# Worked problems in binder design: a HEPN domain-containing protein

The target is a HEPN domain-containing protein; the sequence shown may be one domain of it.

Target sequence: MYIECKKRRNNNVKEIIDFINKGKKFLNTAQHSLEIEDYDTCVSRSYYAMFFLVEAVLLTKRLSASSHKGVISLFGEYFIKPGIFEKDMGKALNYAYDERLVGDYGVGFLISKDEAEDILETARYFVNKLENYLMNWMKENNNF

Starting design, the first working design: DEPSLSELLVRMALFYMERFLAFLRALAAQAEGNEELREEYADAAEVTEEELEEFERAVSEGDTERADRVFDEFMRSVAEFRRRLRRRRRRQ

Here is the predicted structure of the unmutated complex.
């Protein structure tokens, strides 16, 4: 009689780590875009860095959505409203989302260097706070 | 001295409102051959300017809740304007 080894699969943890890494890669891309004066790309990459971390955080509660607004709404309801993250972080995500849509207004609505710098700095703060939360969550849940 | 997240949010809101105001004024200037459209853009610019002034007042008075309400109202106006602009660009 042989004992069958139970194989542990933690797809949520792997996916969470993948989102964290992708978010950090996008912060690096945003920084590079800023340095070459591509402010639209800087803002877009900053937003996506924040968005990937939000998707990772939603996975801790087995939540997902098929749209950007759905993801932002779930983050607000399950993480901002209960006070897990400060209210200003919800505002920051919404501001970054709206700035990403600048192209819908046409050529007369340009993003300045100062705006791009502020959004990137906001994104760094946001990503750091969510990453710290995720690292603590993974440690405490024994999925490792 | 690094700005707080709250300070960043205020600066970003001001930049957005100022850019949108400038954009509307440019649209009004481009529509001089169409008086009805020019007035529409000029009226939107006037509303935006009043919202910007109210936002600045709320911030200067430390009234965070009022500042948030004013900015939310502004962003709703932007969203409605974006929908109208897309309809105009479609199929012409």
């Amino acid at each position: 009689m042989y004992i069958e080894c139970k194989k542990r699969r933690n797809n949520n943890v792997k996916e969470i780590i993948d989102f964290i890494n992708k978010g950090k890669k996008f912060l690096n891309t945003a920084q590079h875009s800023l340095e070459i004066e591509d402010y639209d790309t800087c803002v877009s990459r900053s937003y996506y860095a924040m968005f990937f971390l939000v998707e990772a955080v939603l996975l801790t509660k087995r939540l997902s959505a098929s749209s950007h607004k759905g993801v932002i709404s779930l983050f607000g309801e399950y993480f901002i409203k209960p006070g897990i993250f400060e209210k200003d972080m919800g505002k920051a995500l919404n501001y970054a989302y709206d700035e990403r849509l600048v192209g819908d207004y046409g050529v007369g609505f340009l993003i300045s260097k100062d705006e791009a710098e502020d959004i990137l700095e906001t994104a760094r703060y946001f990503v750091n706070k969510l990453e710290n939360y995720l690292m603590n969550w993974m440690k405490e849940n024994n999925n490792f | 001295d690094e700005p707080s997240l709250s300070e960043l949010l205020v600066r970003m809101a001001l930049f957005y409102m100022e850019r949108f105001l400038a954009f509307l004024r440019a649209l009004a200037a481009q529509a001089e051959g169409n008086e009805e459209l020019r007035e529409e853009y000029a009226d939107a610019a006037e509303v935006t300017e009043e919202e910007l002034e109210e936002f600045e007042r709320a911030v200067s008075e430390g009234d965070t809740e009022r500042a948030d309400r004013v900015f939310d109202e502004f962003m709703r106006s932007v969203a409605e304007f974006r929908r109208r602009l897309r309809r105009r660009r479609r199929r012409q």

All structures here are computed models, and whether each swap strengthens or weakens binding is likewise a computed prediction that no measurement has confirmed.

## 1. Leu5 to Val and Tyr16 to Ala

Problem: Two side chains on the binder's helix 1 are trimmed together, Leu5 to Val and Tyr16 to Ala. What should this do to binding?

Solution: The pair is predicted to be very harmful, and the working design stays as it is. In that design, the binder's Leu5 packs against the target's Asp88, Met89 and Tyr125, while its Tyr16 packs against the target's Glu99 and Phe109. The model finds no trustworthy pose for the variant, so its new contacts cannot be read. Both swaps remove nonpolar or aromatic surface, which probably matters, but the trial cannot say which one does the damage.

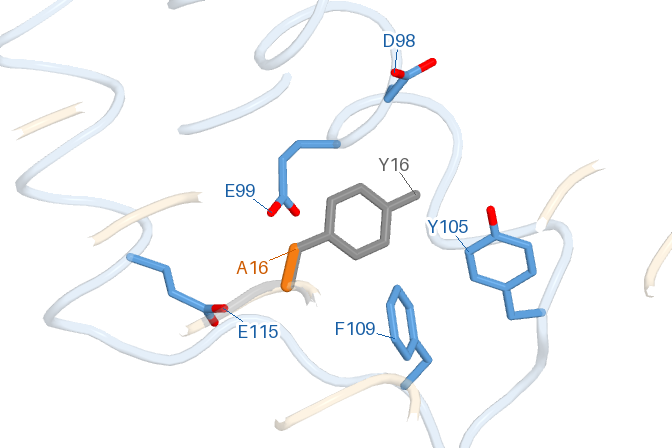
Tyr16 to Ala laid onto the earlier design's pose, near the target's Asp98, Glu99 and Phe109, with the old side chain gray, the new one orange and the target's residues blue. Each close-up shows one of several predicted models, with close polar atoms joined by dashes; only those that persist from model to model count as bonds in the text.

## 2. Met12 to Ile

Problem: Met12, on the binder's helix 1, becomes Ile, exchanging a flexible nonpolar side chain for a branched one. Is this a useful swap?

Solution: Yes, it is expected to help, and Ile12 joins the working design. Met12 packs against the target's Tyr95, Asp118, Ile119 and Thr122. Ile12 keeps the first three, gives up Thr122 and picks up Glu99. Elsewhere, the binder's Arg82 gains a hydrogen bond to the target's Tyr105 but no longer packs on Asp104, and Arg19 loses its packing on Glu115. A likely reason is that the stiffer Ile suits the nonpolar surface offered by Tyr95 and Ile119.

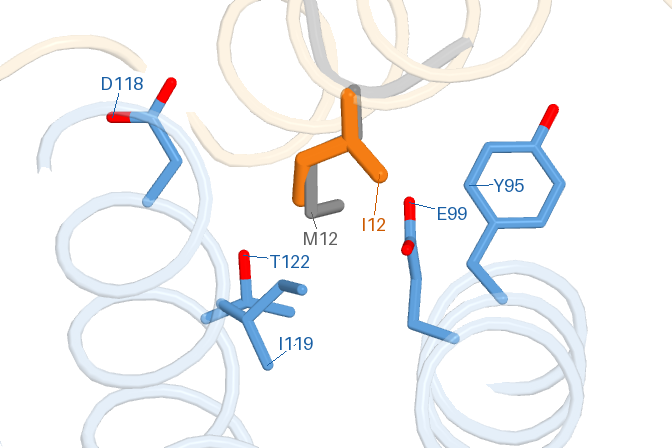
Met12 to Ile, with the target's Tyr95, Glu99, Asp118, Ile119 and Thr122.

## 3. Arg19 to Asp and Asp68 to Gln

Problem: On helix 1, Arg19 becomes Asp, reversing its charge. On helix 3, Asp68 becomes Gln, losing its charge. How does the binder fare?

Solution: A large loss is predicted, and neither swap is kept. The binder's Arg19 forms salt bridges with the target's Glu99 and Glu115 and packs on Phe109, while its Asp68 forms a salt bridge with the target's Lys91. No reliable pose emerges for the variant. Asp19 would place a negative charge near two others, so repulsion is a plausible cause, though the loss of Asp68's charge may contribute too.

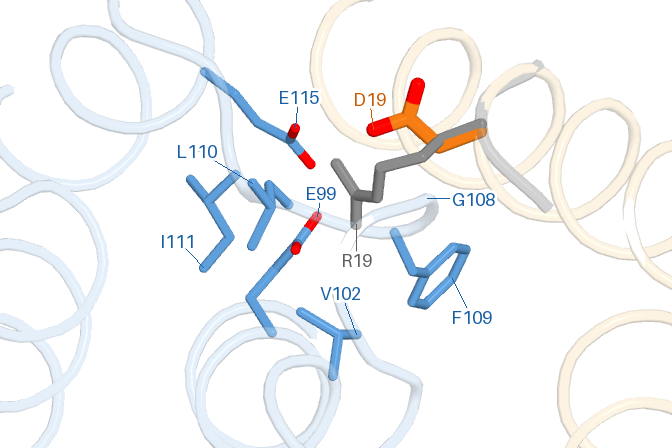
Arg19 to Asp laid onto the earlier design's pose, near the target's Glu99, Phe109 and Glu115.

## 4. Leu5 to Phe

Problem: Leu5, near the start of the binder's helix 1, becomes the larger, aromatic Phe. Does more nonpolar surface pay off?

Solution: Not by this calculation, which strongly disfavors the swap; Leu5 stays. Leu5 packs on the target's Asp88, Met89 and Tyr125. With Phe5 the model cannot settle on a dependable pose, so there are no new contacts to compare. Phe is bulkier than Leu, and the space here may not accommodate it easily.

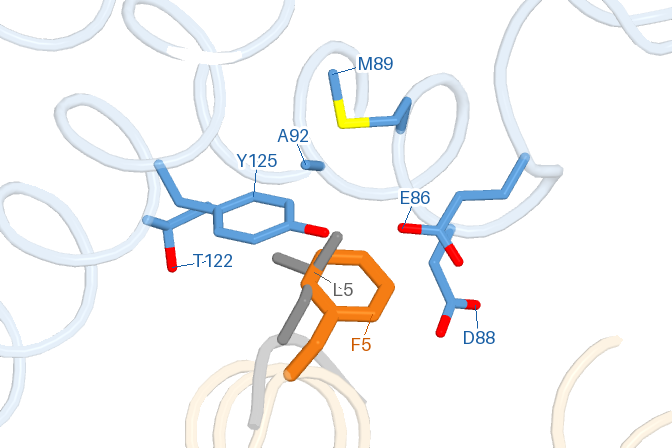
Leu5 to Phe laid onto the earlier design's pose, near the target's Asp88, Met89 and Tyr125.

## 5. Phe15 to Asn and Asp68 to Trp

Problem: Helix 1 exchanges an aromatic for a polar side chain, Phe15 to Asn, while helix 3 exchanges an acid for a large aromatic, Asp68 to Trp. What is the combined effect?

Solution: The combination is predicted to be harmful, and both swaps are dropped. Phe15 packs on the target's Asp114 and Glu115; Asn15 keeps only Glu115. Asp68's salt bridge with the target's Lys91 gives way to simple packing by Trp68. Three other binder contacts also vanish: Leu9 with Tyr95, Ile12 with Glu99 and Tyr16 with Asp98. Losing the charge pair with Lys91 may be part of the cost, but the two swaps are not separated here.

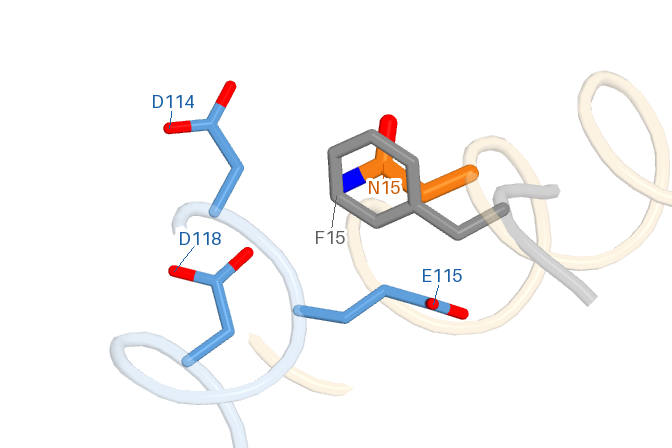
Phe15 to Asn, with the target's Asp114, Glu115 and Asp118.

## 6. Arg19 to Phe

Problem: Arg19 on helix 1 is changed alone, to Phe. Can an aromatic side chain stand in for the basic one?

Solution: The swap is predicted to be very harmful, so Arg19 remains. The binder's Arg19 bridges to the target's Glu99 and Glu115 and also packs on Phe109. The variant yields no pose worth trusting. Phe could in principle pack against another aromatic, but it has no charge to offer the two glutamates, which probably explains much of the predicted loss.

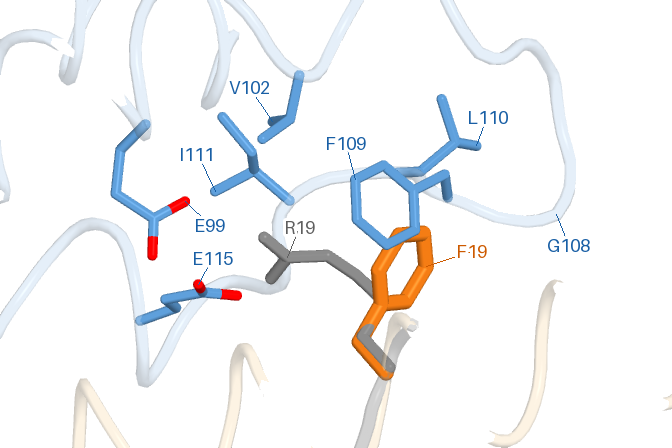
Arg19 to Phe laid onto the earlier design's pose, near the target's Glu99, Phe109 and Glu115.

## 7. Met75 to Arg

Problem: Met75, on the binder's helix 3, becomes Arg, so a nonpolar side chain gives way to a positively charged one. Is the charge welcome?

Solution: It is favored by the calculation, and Arg75 enters the working design beside Ile12. Met75 merely packs on the target's Asp98, whereas Arg75 forms a salt bridge with it. Some helix 1 contacts disappear: Ile12 and Tyr16 both leave Glu99, and Tyr16 leaves Val102. Pairing opposite charges at Asp98 presumably outweighs those losses.

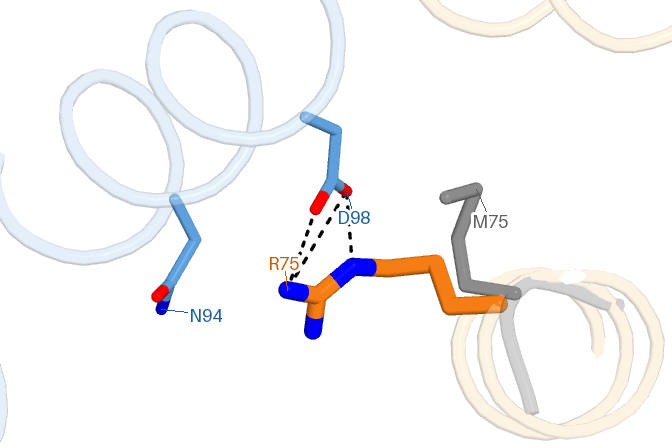
Met75 to Arg, with the target's Asn94 and Asp98.

## 8. Ile12 to Arg

Problem: Ile12 on helix 1 becomes Arg. Does another positive charge help at this position?

Solution: A large predicted loss follows, and Ile12 stays. Ile12 packs on the target's Tyr95, Asp118 and Ile119. Arg12 gains a salt bridge with Glu99 and both packing and a hydrogen bond with Thr122, but gives up Tyr95. Meanwhile, the binder's Arg19 loses its own salt bridge with Glu99, although Phe23 gains packing on Gly108. The new charge pair thus comes at the expense of an existing one, and a charged side chain is probably a poor match for the nonpolar surroundings.

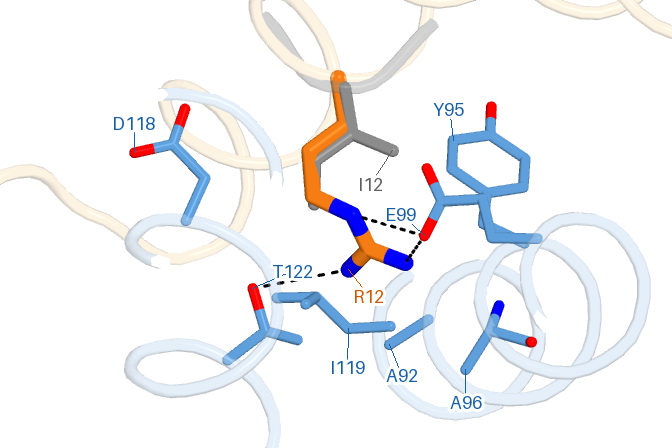
Ile12 to Arg, with the target's Tyr95, Glu99, Asp118, Ile119 and Thr122.

## 9. Ser6 to Ala

Problem: Ser6, on helix 1, loses its hydroxyl group and becomes Ala. Is the hydroxyl needed?

Solution: Apparently not: the swap is predicted to be harmless, with no real change, and Ser6 is retained. Both Ser6 and Ala6 make only a marginal contact with the target's Asp88. So small a change at the fringe of the interface would be expected to matter little.

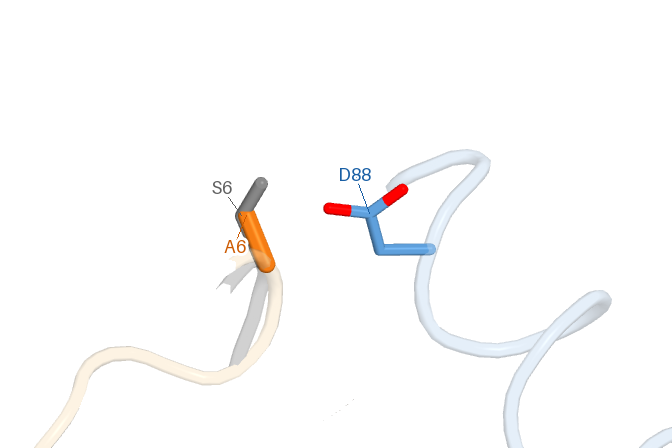
Ser6 to Ala, with the target's Asp88.

## 10. Phe15 to Tyr

Problem: Phe15 on helix 1 becomes Tyr, keeping the aromatic ring and adding a hydroxyl group. Does the addition earn anything?

Solution: The calculation sees practically no difference, and the working design keeps Phe15. Phe15 packs on the target's Asp114 and Glu115. Tyr15 retains both and adds packing and a hydrogen bond with Asp118. The contacts alone do not explain why these additions bring no predicted gain.

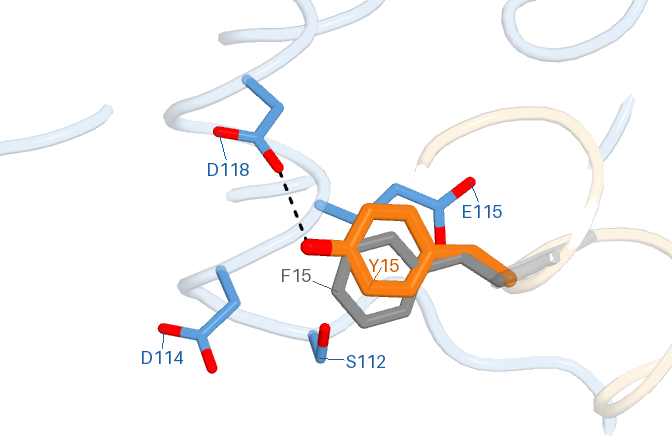
Phe15 to Tyr, with the target's Asp114, Glu115 and Asp118.

## 11. Arg11 to Tyr and Arg89 to Tyr

Problem: Two basic side chains become Tyr together, Arg11 on helix 1 and Arg89 on helix 3. Can the binder spare both?

Solution: The double swap is expected to hurt badly, and both arginines stay. The binder's Arg11 forms a salt bridge with the target's Asp118, and the side chain of Arg89 hydrogen-bonds to the backbone of the target's Asp104. No firm pose is found for the variant. Removing two positive charges facing an acidic surface is a likely cause, but the share owed to each position remains unknown.

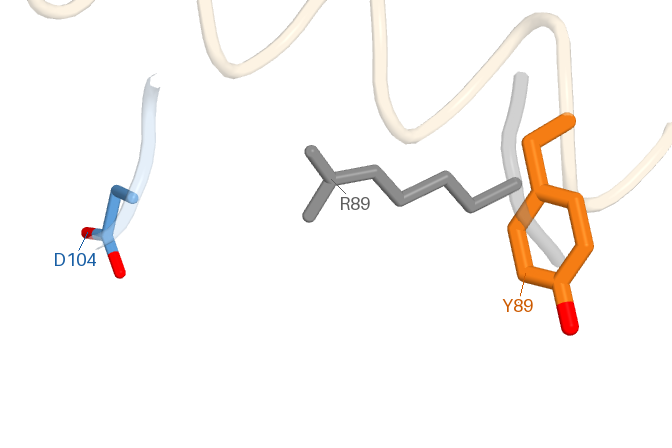
Arg89 to Tyr laid onto the earlier design's pose, near the target's Asp104.

## 12. Phe15 to Thr

Problem: Phe15 on helix 1 becomes Thr, which is smaller and polar. Does the interface miss the ring?

Solution: Hardly, if the prediction holds: the result is level with the working design, which keeps Phe15. Thr15 still packs on the target's Glu115 but gives up Asp114, while the binder's Tyr16 gains packing on Val102. The ring's contacts are with acidic residues rather than a nonpolar pocket, which may be why it is dispensable.

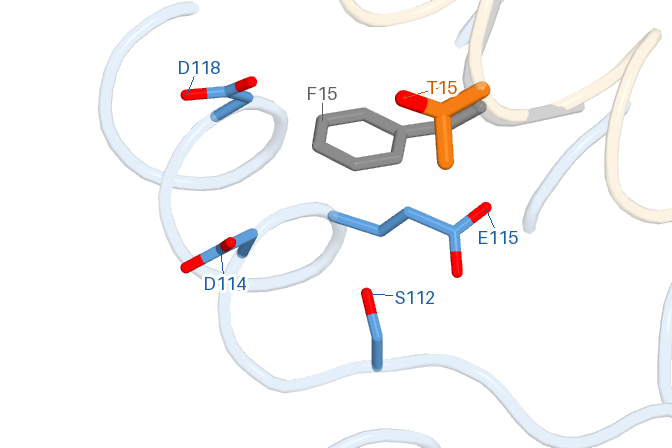
Phe15 to Thr, with the target's Asp114, Glu115 and Asp118.

## 13. Phe20 to Met and Leu85 to Phe

Problem: An aromatic side chain leaves helix 1, Phe20 to Met, while another arrives on helix 3, Leu85 to Phe. What does the exchange achieve?

Solution: A predicted gain, so Met20 and Phe85 both join the working design. Phe20 packs on the target's Phe109; Met20 keeps that contact and adds Tyr105. Leu85 has no steady contact with the target, whereas Phe85 packs on Tyr105. The binder's Phe81 also gains packing on Tyr105, and Arg86 on Asp104. Fuller nonpolar and aromatic cover of Tyr105 is a reasonable explanation, but credit cannot be divided between the swaps.

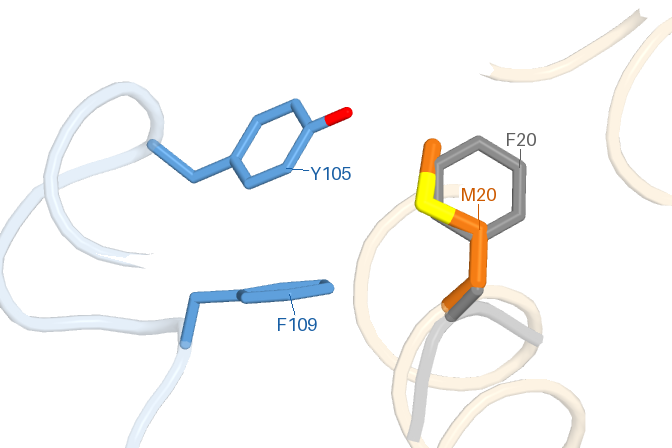
Phe20 to Met, with the target's Tyr105 and Phe109.

## 14. Tyr16 to Arg

Problem: Tyr16 on helix 1 becomes Arg, with acidic target residues close by. Is charge better than an aromatic ring here?

Solution: The swap is disfavored by the calculation, and Tyr16 stays. Tyr16 packs on the target's Asp98 and Phe109. Arg16 forms salt bridges with Asp98 and Glu99 but loses Phe109, and the binder's Arg75 no longer packs on Asn94. The aromatic contact with Phe109 is probably worth more than extra charge pairing, particularly as Arg75 already serves Asp98.

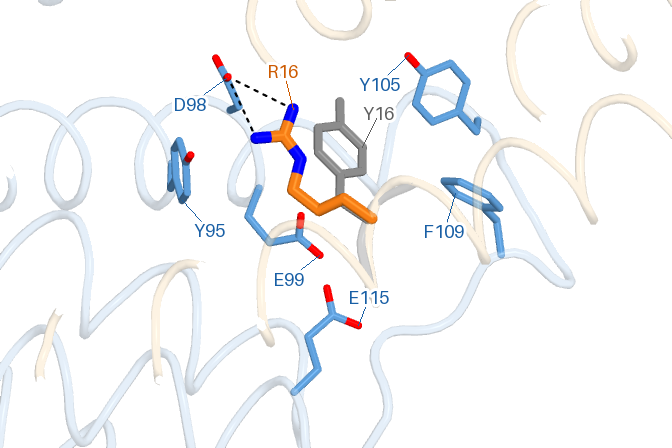
Tyr16 to Arg, with the target's Asp98, Glu99 and Phe109.

## 15. Leu5 to Phe, revisited

Problem: The swap from Trial 4, Leu5 to Phe, is now made in a working design that has Arg75, Met20 and Phe85 as well as Ile12. Does the new setting change the answer?

Solution: Phe5 is still predicted to be harmful, though less severely, and Leu5 is kept. This time the pose can be read. Phe5 holds Leu5's contacts with the target's Asp88, Met89 and Tyr125 and adds Ala92 and Thr122, while the binder's Ser6 gains a hydrogen bond to Asp88. Against that, Arg75 loses packing on Asn94 and Arg86 on Asp104. The extra bulk may disturb the fit elsewhere, but the contacts do not settle the matter.

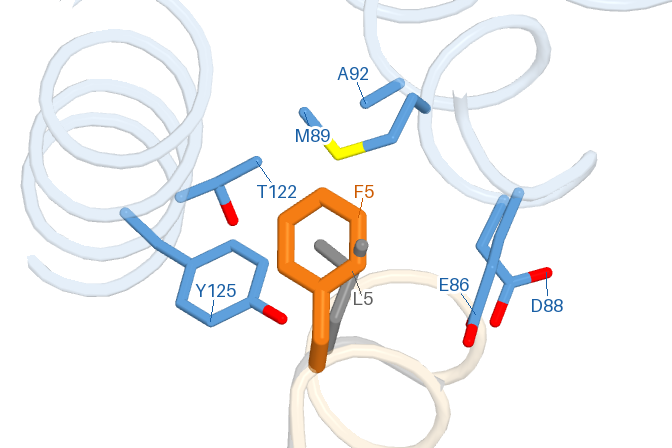
Leu5 to Phe in the later working design, with the target's Asp88, Met89, Ala92, Thr122 and Tyr125.

## 16. Phe15 to Ser

Problem: Phe15 on helix 1 becomes Ser, a small polar side chain. Is this too much to remove?

Solution: It is predicted to be harmless, neither helping nor hurting noticeably, and Phe15 remains. Ser15 loses packing on the target's Asp114 but still packs on Glu115 and adds a hydrogen bond to it. That polar contact may make up for the lost ring.

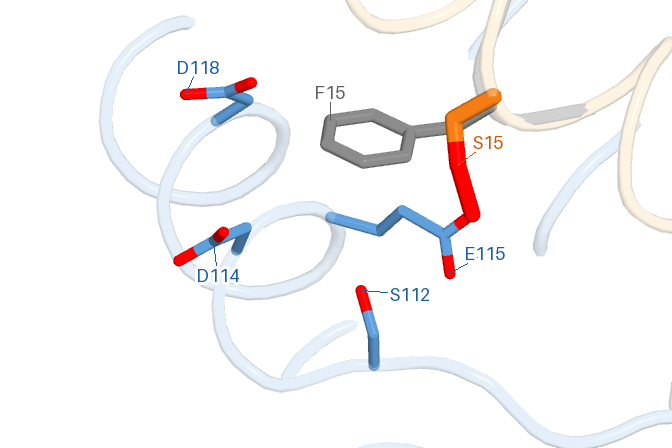
Phe15 to Ser, with the target's Asp114, Glu115 and Asp118.

## The final design

The best design overall carries four swaps from the start: Met12 to Ile, Phe20 to Met, Met75 to Arg and Leu85 to Phe. It is predicted to bind far better than the starting design.

Final design: DEPSLSELLVRIALFYMERMLAFLRALAAQAEGNEELREEYADAAEVTEEELEEFERAVSEGDTERADRVFDEFRRSVAEFRRRFRRRRRRQ

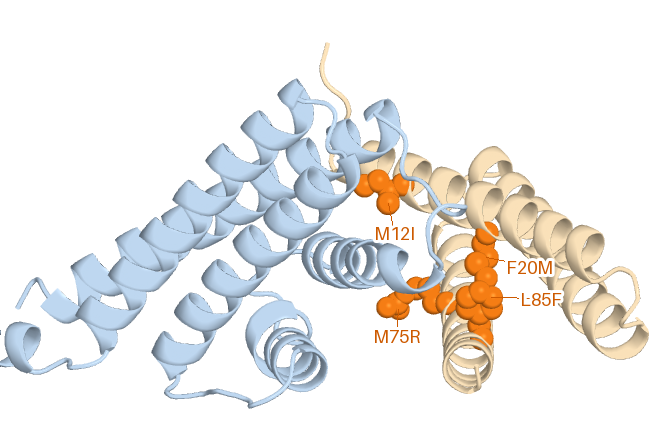
The whole final complex, target pale blue and binder pale orange, with the side chains that differ from the start as orange spheres.

## What this target wants from a binder

The predictions favor a nonpolar strip on helix 1 flanked by positive charge. At position 12, a nonpolar side chain suits the target's Tyr95 and Ile119; Ile is preferred to Met, and Arg is strongly disfavored. Position 5 favors Leu over Phe in both settings tried. Position 16 favors Tyr over Arg, apparently for its contact with Phe109.

Basic side chains belong where they meet the target's acids without displacing good packing. Arg19, facing Glu99 and Glu115, should not become Phe, and Arg75 is favored opposite Asp98. Arg11 and Arg89 look worth keeping, though they were only tested together. Asp68 suits Lys91, a basic spot in an otherwise acidic neighborhood, but its swaps were never tested alone.

Around Tyr105 and Phe109, Met20 and Phe85 are favored as a pair. Position 15 is forgiving: Tyr, Thr and Ser all match Phe, leaving it free for other design needs. Above all, avoid adding charge at the nonpolar positions 12 and 16, even when a new salt bridge looks tempting.